# Nanobody edits at the interface with putative ribosomal protein YlxQ

Target, putative ribosomal protein YlxQ from Clostridia: MNNMKNIYSLLGISQKAGKVVSGETKTEWAVRRGKVNLVIIAADSSENTIKKFITLCQNYNVEYRVFGEKDKIGHSIGKNRRAVIAISDPNLTKVIIAKIDSKQFC

Starting nanobody binder, numbered sequentially along the chain: QVQLQESGGGLVQAGGSLRLSCAASGSRFIINATGWYRQAPGKLRELVAAIFGGDRTDYADSVKGRFTISRDNAKNTVYLQMNSLKAEDTAVYYCNAFAYVNGRLYSYWGQGTQVTVSS

Computed backbone of the complex, before any changes:
Amino acid sequence: MNNMKNIYSLLGISQKAGKVVSGETKTEWAVRRGKVNLVIIAADSSENTIKKFITLCQNYNVEYRVFGEKDKIGHSIGKNRRAVIAISDPNLTKVIIAKIDSKQFC
Amino acid sequence: QVQLQESGGGLVQAGGSLRLSCAASGSRFIINATGWYRQAPGKLRELVAAIFGGDRTDYADSVKGRFTISRDNAKNTVYLQMNSLKAEDTAVYYCNAFAYVNGRLYSYWGQGTQVTVSS
Repeated sequence: MNNMKNIYSLLGISQKAGKVVSGETKTEWAVRRGKVNLVIIAADSSENTIKKFITLCQNYNVEYRVFGEKDKIGHSIGKNRRAVIAISDPNLTKVIIAKIDSKQFC
Repeated sequence: QVQLQESGGGLVQAGGSLRLSCAASGSRFIINATGWYRQAPGKLRELVAAIFGGDRTDYADSVKGRFTISRDNAKNTVYLQMNSLKAEDTAVYYCNAFAYVNGRLYSYWGQGTQVTVSS
């Protein structure tokens, strides 16, 4: 239960540190340019958007996770709803992945 | 709803190989992570391998170097390649998947497939 709030808080911390790219076009550009370490795709995005970004990340060997809701992701970084964001910091990436993955297979 | 079906179990001699499959079906779902558990008679169920987003994998120490988990996203299928099988690998193997359905994360289990390794 509290892990969801902790993950959104980490997204907010990442934004305050200047380490977030947000929005589909900006994120796609950043992935293609090797500028980001982790893409987060909101779980309530359209199936086409989710599949597009999974494929994009696989092609460019970039980490990705499906997590959360568009409204909550946007709110966590002080913006309106966001289907896709990316993290441009290796250490924040490791922490965020660990928290997302720790919710599974306990 | 998401339904998982394991296949590929059977009888194999020690040193042999098997490939298990876990195929997911249903409508409007996204698999987030999949794991293989095993349970031998009289023992607790244990996680032996998991695959996450970005194809990050994790293995129990007892199977590292012998088992490989992989995924085919187009088929919604996860594989467990089991090489250099030992008698201690004898168990029922279950797949467990975490999937988003309507934006919420749910856990699903297969029925299990028997793997028996003869000496």

All structures and binding outcomes here were computed, and none was tested by experiment.

## CDR3, the target's tail and neighbouring loops

The first candidate carried F98Y in the binder's CDR3, and relative to the starting design its predicted binding improved. Phe98 had rested against Gln104 and Phe105 in the target's C-terminal tail. Tyr98 kept that packing and added a hydrogen bond to the backbone of target Phe105. The gain probably came from the hydroxyl, which supplied a polar contact without sacrificing the aromatic ring. This candidate became the baseline.

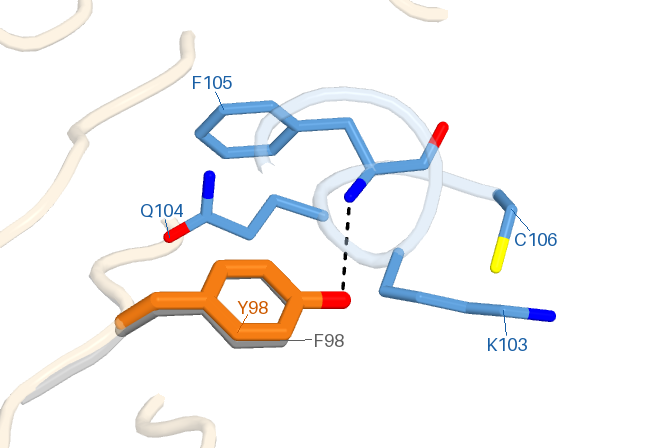
The F98Y edit beside target Lys103, Gln104, Phe105 and Cys106, with the old side chain in gray, the new one in orange and target residues in blue. Only one of the repeated predictions is pictured each time, with dashes for its possible hydrogen bonds; the text counts only contacts that most of the models share.

When it came to L105Y, also in CDR3, predicted binding got much worse. The binder's Leu105 had lain against target Gln104, but with tyrosine there the complex could not be modelled reliably. The longer, more rigid side chain may have been hard to accommodate beside the tail, although no contacts were available to confirm this. Leucine was retained.

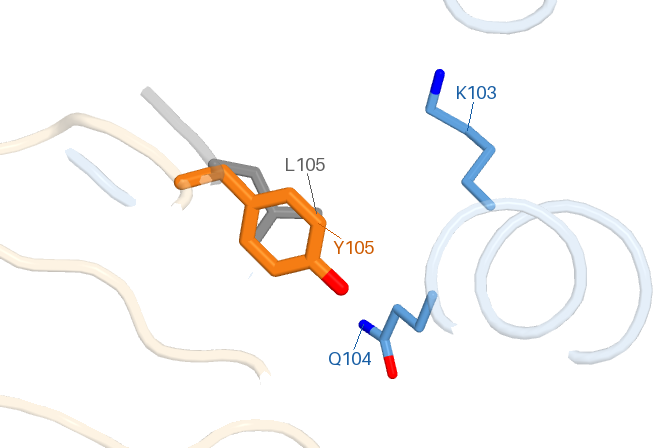
The L105Y edit near target Lys103 and Gln104.

The double mutant combining D55N in CDR2 with G103I in CDR3 showed enhanced predicted binding. The binder's Asp55 had made no consistent contact, whereas Asn55 formed a hydrogen bond to target Asn61 and a backbone hydrogen bond to target Glu63. Removing a negative charge near that glutamate may have eased the approach. In CDR3, Gly103 had only grazed target Ala43, while Ile103 gave the loop a side chain that settled against target Asp44 and Glu69. Either edit could have contributed, and both entered the baseline.

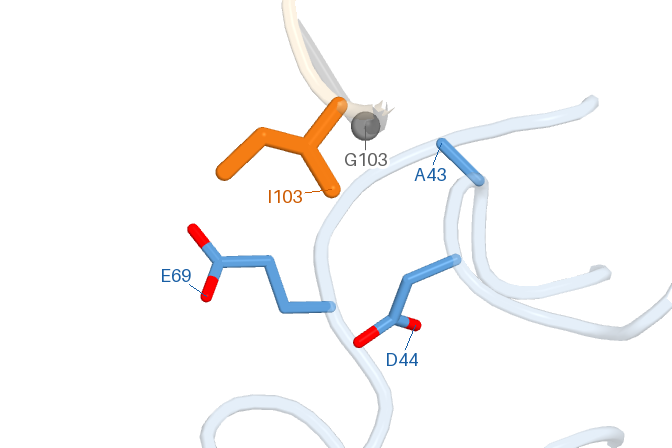
The G103I edit with target Ala43, Asp44 and Glu69.

For A33S in CDR1, the predicted binding outlook was about neutral. Like the alanine it replaced, Ser33 sat against target Phe105, and it also formed a hydrogen bond to target Gln104. The new bond brought no clear benefit, perhaps because a polar group must give up water to form one. The baseline kept Ala33.

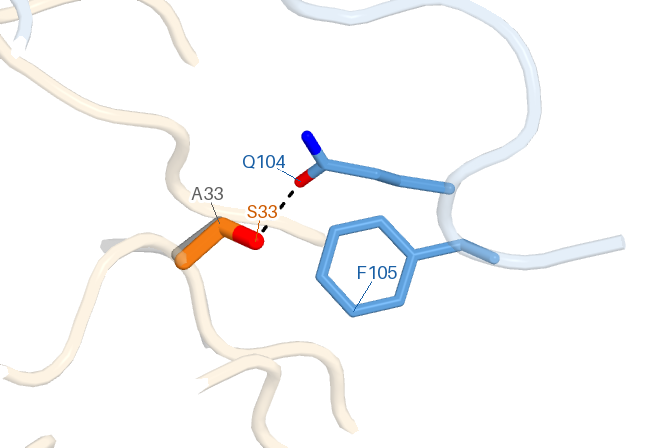
The A33S edit beside target Gln104 and Phe105.

The next candidate combined N32L and A33S in CDR1 with the reversion I103G, and relative to the baseline its predicted binding deteriorated. Leu32 exchanged the asparagine's hydrogen bond to target Gln104 for nonpolar contact with target Val66. Ser33 again bonded to Gln104 and touched Phe105. Gly103 gave up the contacts with target Asp44 and Glu69, and the binder's Asn55 lost its backbone bond to target Glu63. The missing isoleucine was a plausible cause, but its effect was not isolated. None of these edits was adopted.

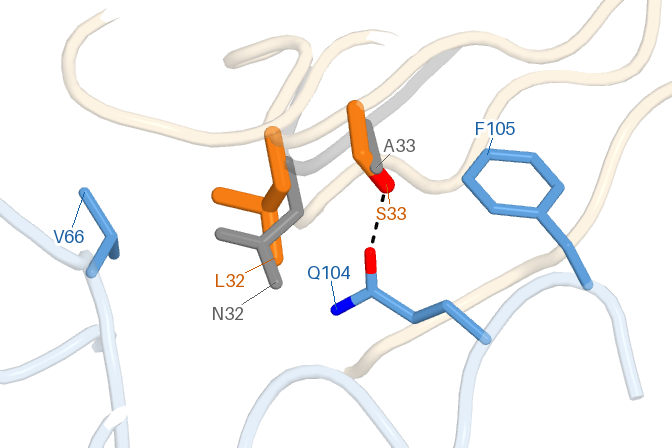
The A33S and N32L edits with target Val66, Gln104 and Phe105.

## CDR2 and the target strand around Arg65

With G53R in CDR2, predicted binding got much worse. The backbone of the binder's Gly53 had formed a hydrogen bond to Arg65, in a strand of the target. Arg53 kept that bond and added packing against Tyr64 and Arg65, so the penalty was not a matter of lost contacts. A large side chain may have strained this close backbone approach, and this one also brought a positive charge next to the target's arginine. Glycine stayed in the baseline.

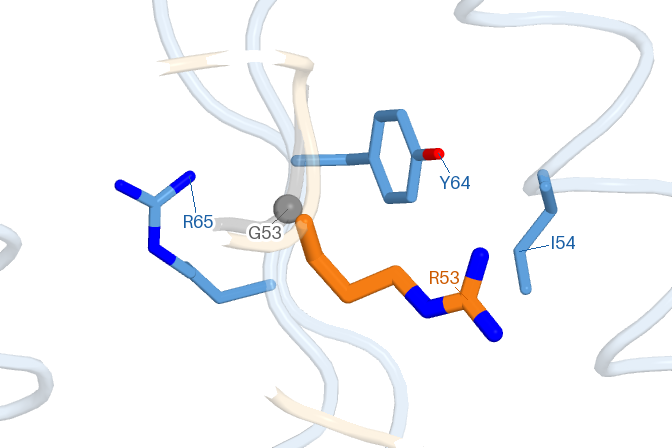
The G53R edit near target Ile54, Tyr64 and Arg65.

The neighbouring mutant F52E had greatly diminished predicted binding. The binder's Phe52 had lain against target Asp101 and Phe105, and the glutamate version yielded no dependable model of the complex. The edit removed an aromatic partner for Phe105 and put a negative charge near Asp101, either of which could have been costly. It was discarded.

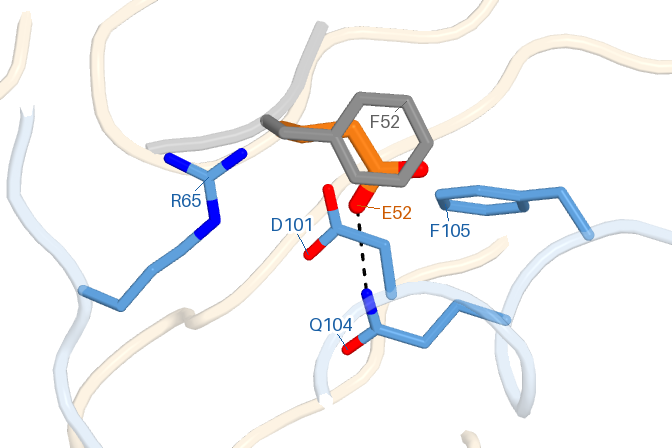
The F52E edit with target Arg65, Asp101, Gln104 and Phe105.

For N32K together with G53D, the predicted binding outlook was strongly negative. The binder's Asn32 and Gly53 had been hydrogen bonded to target Gln104 and Arg65, respectively, but the edited binder could not be placed with confidence. Although aspartate might have been expected to pair with Arg65, the result gave no sign of such a benefit. Both edits put charges at closely contacting positions, and their effects could not be separated. The baseline was unchanged.

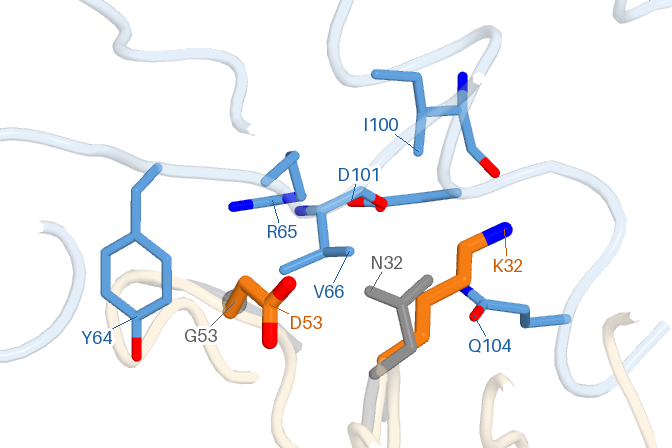
The N32K and G53D edits, laid onto the earlier design's pose, with target Tyr64, Arg65, Val66, Ile100, Asp101 and Gln104.

Another candidate paired G53Y with Y100W in CDR3, and relative to the baseline its predicted binding deteriorated sharply. Tyr53 kept the backbone bond to target Arg65 and spread across Ile54 and Tyr64 to Val66. The binder's Tyr100 had touched target Ala43 and Val66, whereas Trp100 touched Met4, Ala43 and Phe67 and bonded to the Val66 backbone. Meanwhile, the binder's Asn55 lost its backbone bond to target Glu63. That loss suggested that the added bulk had shifted CDR2 along the strand, despite the broader contact surface. Neither edit was kept.

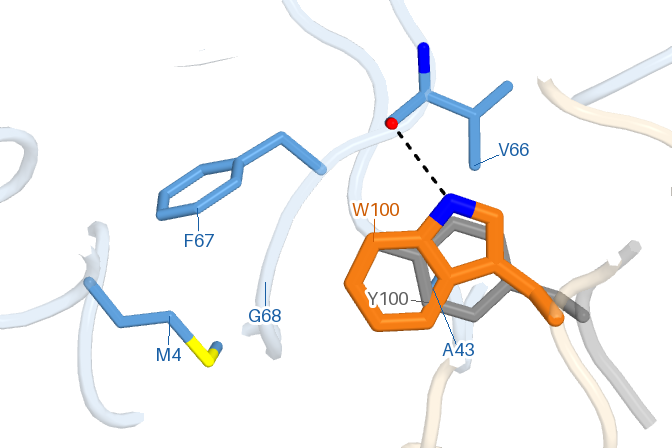
The Y100W edit with target Met4, Ala43, Val66, Phe67 and Gly68.

## CDR1 and the surroundings of target Phe105

When it came to T34D in CDR1, predicted binding got worse. Threonine and aspartate alike made only marginal contact with target Phe105, but the backbone bond from the binder's Gly53 moved from target Arg65 to Tyr64. The effect therefore appeared indirect, possibly because Thr34 helped support the binder's own loops. Threonine was retained.

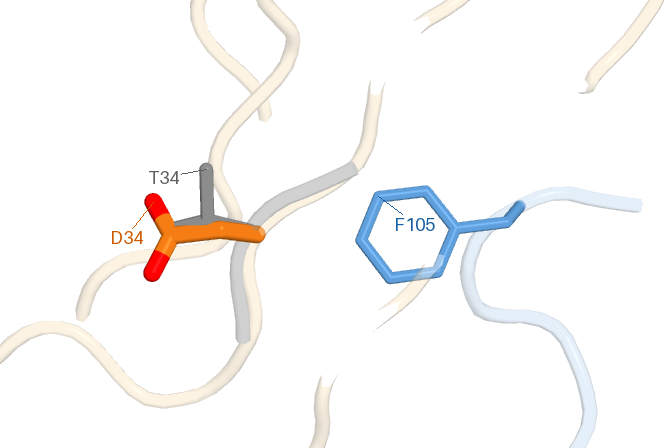
The T34D edit near target Phe105.

The triple mutant R28N, N32L and I103G showed greatly diminished predicted binding. In CDR1, Arg28 had brushed target Glu47, and Asn28 likewise only brushed Glu47 and Lys51, with no positive charge to offer the glutamate. Leu32 again traded the bond to target Gln104 for contact with Val66, this time without a serine at position 33 to replace it. Gly103 lost the isoleucine's contacts with target Asp44 and Glu69.

The rest of the interface also rearranged. The binder's Ile30 reached target Lys51, and its Tyr100 left target Val66 to touch Ile50 and bond to the Ala43 backbone. Its Tyr98 lost the bond to the backbone of target Phe105. Weaker anchoring at both the tail and the Asp44 loop may have outweighed the gains, and the candidate was set aside.

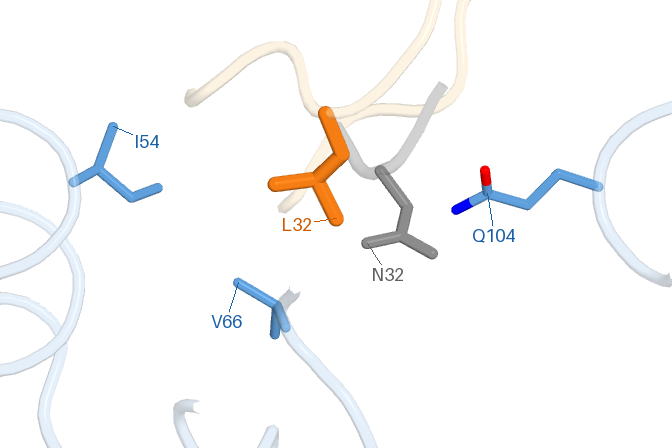
The N32L edit with target Ile54, Val66 and Gln104.

For T34R, F52W and Y98V together, the predicted binding outlook was strongly negative. No reliable complex emerged. All three binder positions had bordered target Phe105: Thr34 marginally, Phe52 through packing, and Tyr98 through packing and a hydrogen bond. Adding a charge, enlarging one ring and removing another probably disrupted the fit around that residue, though no single edit could be blamed. The baseline stood.

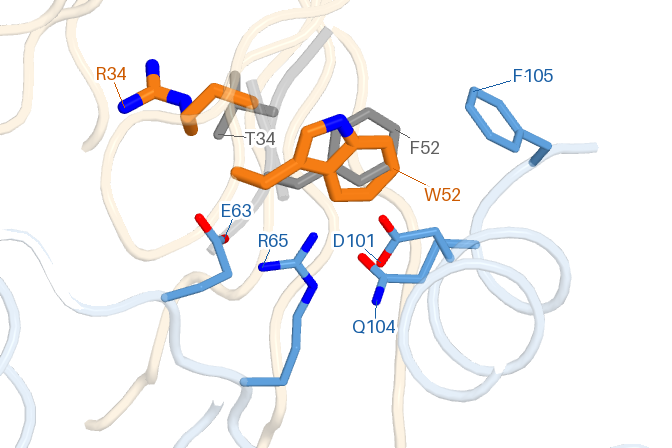
The F52W and T34R edits with target Glu63, Arg65, Asp101, Gln104 and Phe105.

The following candidate carried F52L alone, and relative to the baseline its predicted binding deteriorated. The binder's Leu52 still touched target Asp101 and Phe105, as the phenylalanine had. Since leucine cost less than glutamate but did not match the original, the position appeared to favor both nonpolar character and the broad, flat face of a ring. Phe52 was kept.

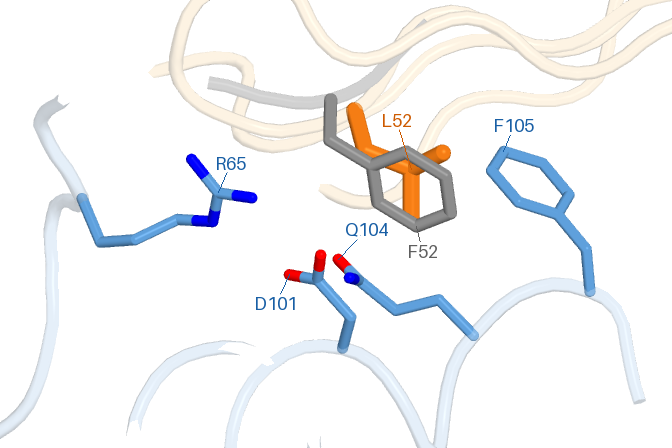
The F52L edit with target Arg65, Asp101, Gln104 and Phe105.

With G35Q in CDR1 and I103V in CDR3, predicted binding got much worse. Val103 preserved the isoleucine's contacts with target Asp44 and Glu69. Gln35 pressed against target Phe105, which the glycine had scarcely reached. At the same time, the binder's Ala33 and Ala50 lost contact with Phe105, Ala33 moved against target Gln104, and Tyr98 lost its bond to the target backbone. This pattern suggested that glutamine had intruded into the space occupied by the target's ring, although a cost from valine could not be excluded. Both edits were dropped.

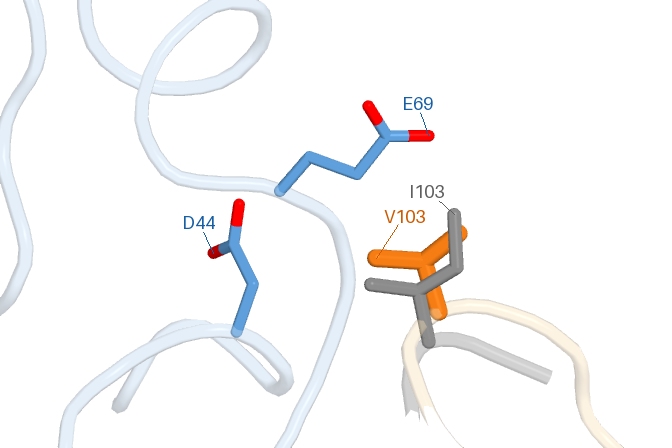
The I103V edit beside target Asp44 and Glu69.

The single mutant T34I had diminished predicted binding. The binder's Ile34 remained at the fringe of target Phe105, just as threonine had, so the contacts did not explain the result. With both an acidic and a nonpolar replacement faring worse, threonine's compact, hydroxyl-bearing side chain may have suited the binder's local structure. It remained in the baseline.

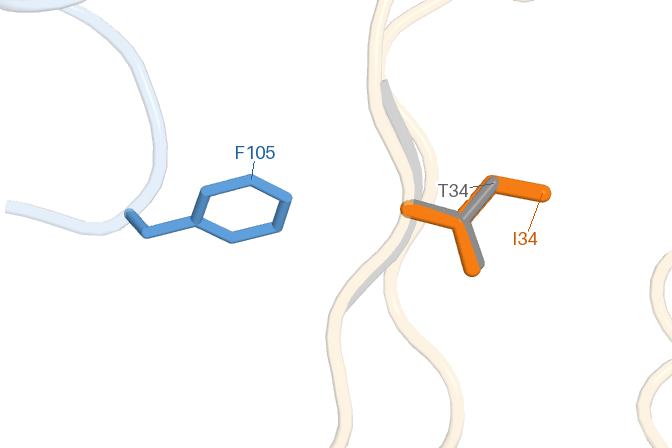
The T34I edit near target Phe105.

## The CDR loops facing the target's helix and strand

For I30N in CDR1 combined with G53E, the predicted binding outlook was strongly negative. The binder's Ile30 had rested on Ile50 in a target helix, and Gly53 had bonded to target Arg65, but the edited complex could not be modelled with confidence. The candidate made a nonpolar contact polar while adding a charged side chain beside the strand. Either could have been responsible, and neither was carried forward.

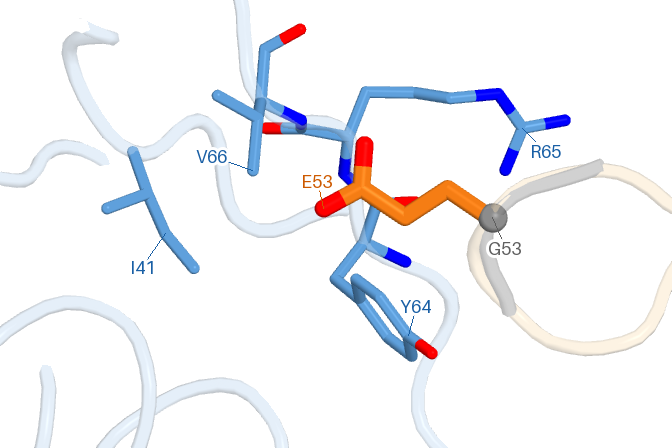
The G53E edit, laid onto the earlier design's pose, with target Ile41, Tyr64, Arg65 and Val66.

A further candidate combined G53F with L105I, and relative to the baseline its predicted binding deteriorated sharply. The binder's Ile105, like Leu105 in this baseline, only skimmed target Gln104. Phe53 kept the backbone bond to target Arg65 and lay along Tyr64 to Val66. The binder's Ala33 gained contact with target Gln104 and its Tyr100 bonded to the backbone of target Gly68, but its Asn55 lost the backbone bond to target Glu63, as in the Tyr53 candidate. Although not isolated here, bulk at position 53 was the likelier cause, since every candidate replacing that glycine had fared much worse. The baseline was retained.

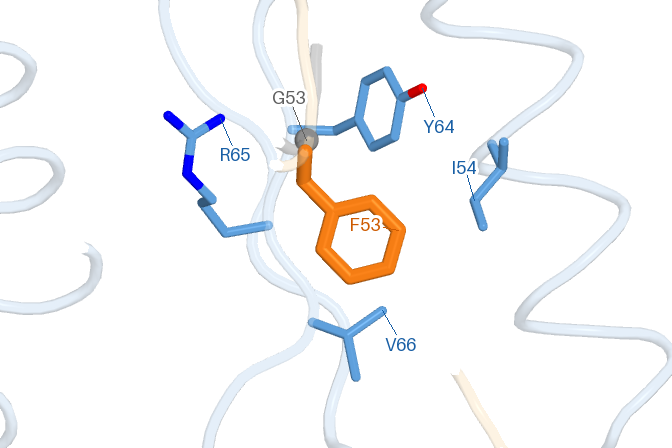
The G53F edit with target Ile54, Tyr64, Arg65 and Val66.

When it came to N32L, A33S and L105V together, predicted binding got better. Leu32 gave up the bond to target Gln104 and met the nonpolar Val66, while Ser33 supplied a bond to Gln104 and stayed against Phe105. Val105 moved from the edge of target Gln104 to light contact with Ala43 and Val66. The binder's Tyr100 left those two residues and bonded to the backbone of target Ser45. In CDR1, Arg28 formed a salt bridge with target Glu47, and Ile30 reached target Lys51.

The same N32L and A33S pair had appeared in a poorer candidate that carried Gly103 and Leu105, so its value seemed to depend on CDR3. Keeping Ile103, shortening residue 105, or both may have let the loops settle more favorably. All three edits were adopted.

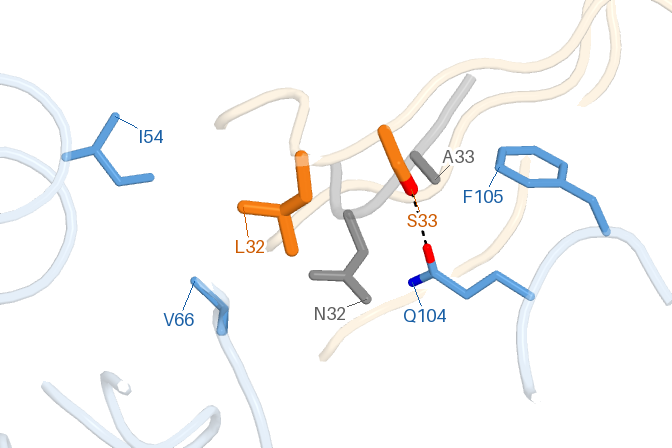
The A33S and N32L edits with target Ile54, Val66, Gln104 and Phe105.

## The resulting design and the target's preferences

This last candidate was the best overall, carrying N32L, A33S, D55N, F98Y, G103I and L105V. Its interface was modelled with confidence, and its predicted binding was far better than that of the starting design.

Final binder sequence: QVQLQESGGGLVQAGGSLRLSCAASGSRFIILSTGWYRQAPGKLRELVAAIFGGNRTDYADSVKGRFTISRDNAKNTVYLQMNSLKAEDTAVYYCNAYAYVNIRVYSYWGQGTQVTVSS

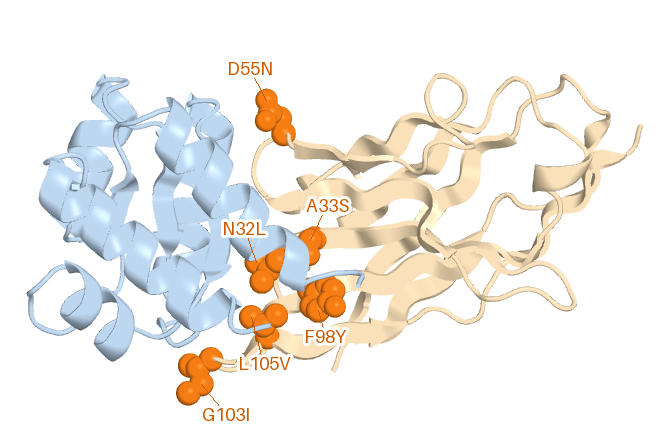
The whole final complex, with the target in pale blue, the binder in pale orange and side chains that differ from the start as orange spheres.

The predictions favored a binder that enclosed target Phe105, here with Ser33, Ala50, Phe52, Asn96, Tyr98 and the framework residues Tyr37 and Leu47. Phenylalanine was preferred at binder position 52 and tyrosine at 98, where the hydroxyl could reach the target backbone. Glycine at 35 appeared to leave room for the target's ring, and threonine at 34 outperformed its replacements. Nearby, target Gln104 took a hydrogen bond from binder position 32 or 33, and target Asp101 formed a salt bridge with the binder's Arg56.

Along the target strand, the predictions favored glycine at binder position 53 for the backbone bond to Arg65, with Leu32 covering target Val66 when accompanied by Ser33, Ile103 and Val105. Toward the helix and its preceding loop, the best design placed Arg28 against target Glu47, the nonpolar Ile30 against Ile50 and Lys51, Tyr100 along Ser45, Glu47 and Ile50, and Ile103 against Asp44.

The predictions disfavored bulky or charged residues at binder position 53, charge or loss of the ring at 52, tyrosine at 105, and combinations that crowded target Phe105 or removed the side chain at binder position 103. Added contacts tended to be favorable only when the fit around the target's tail and strand was preserved.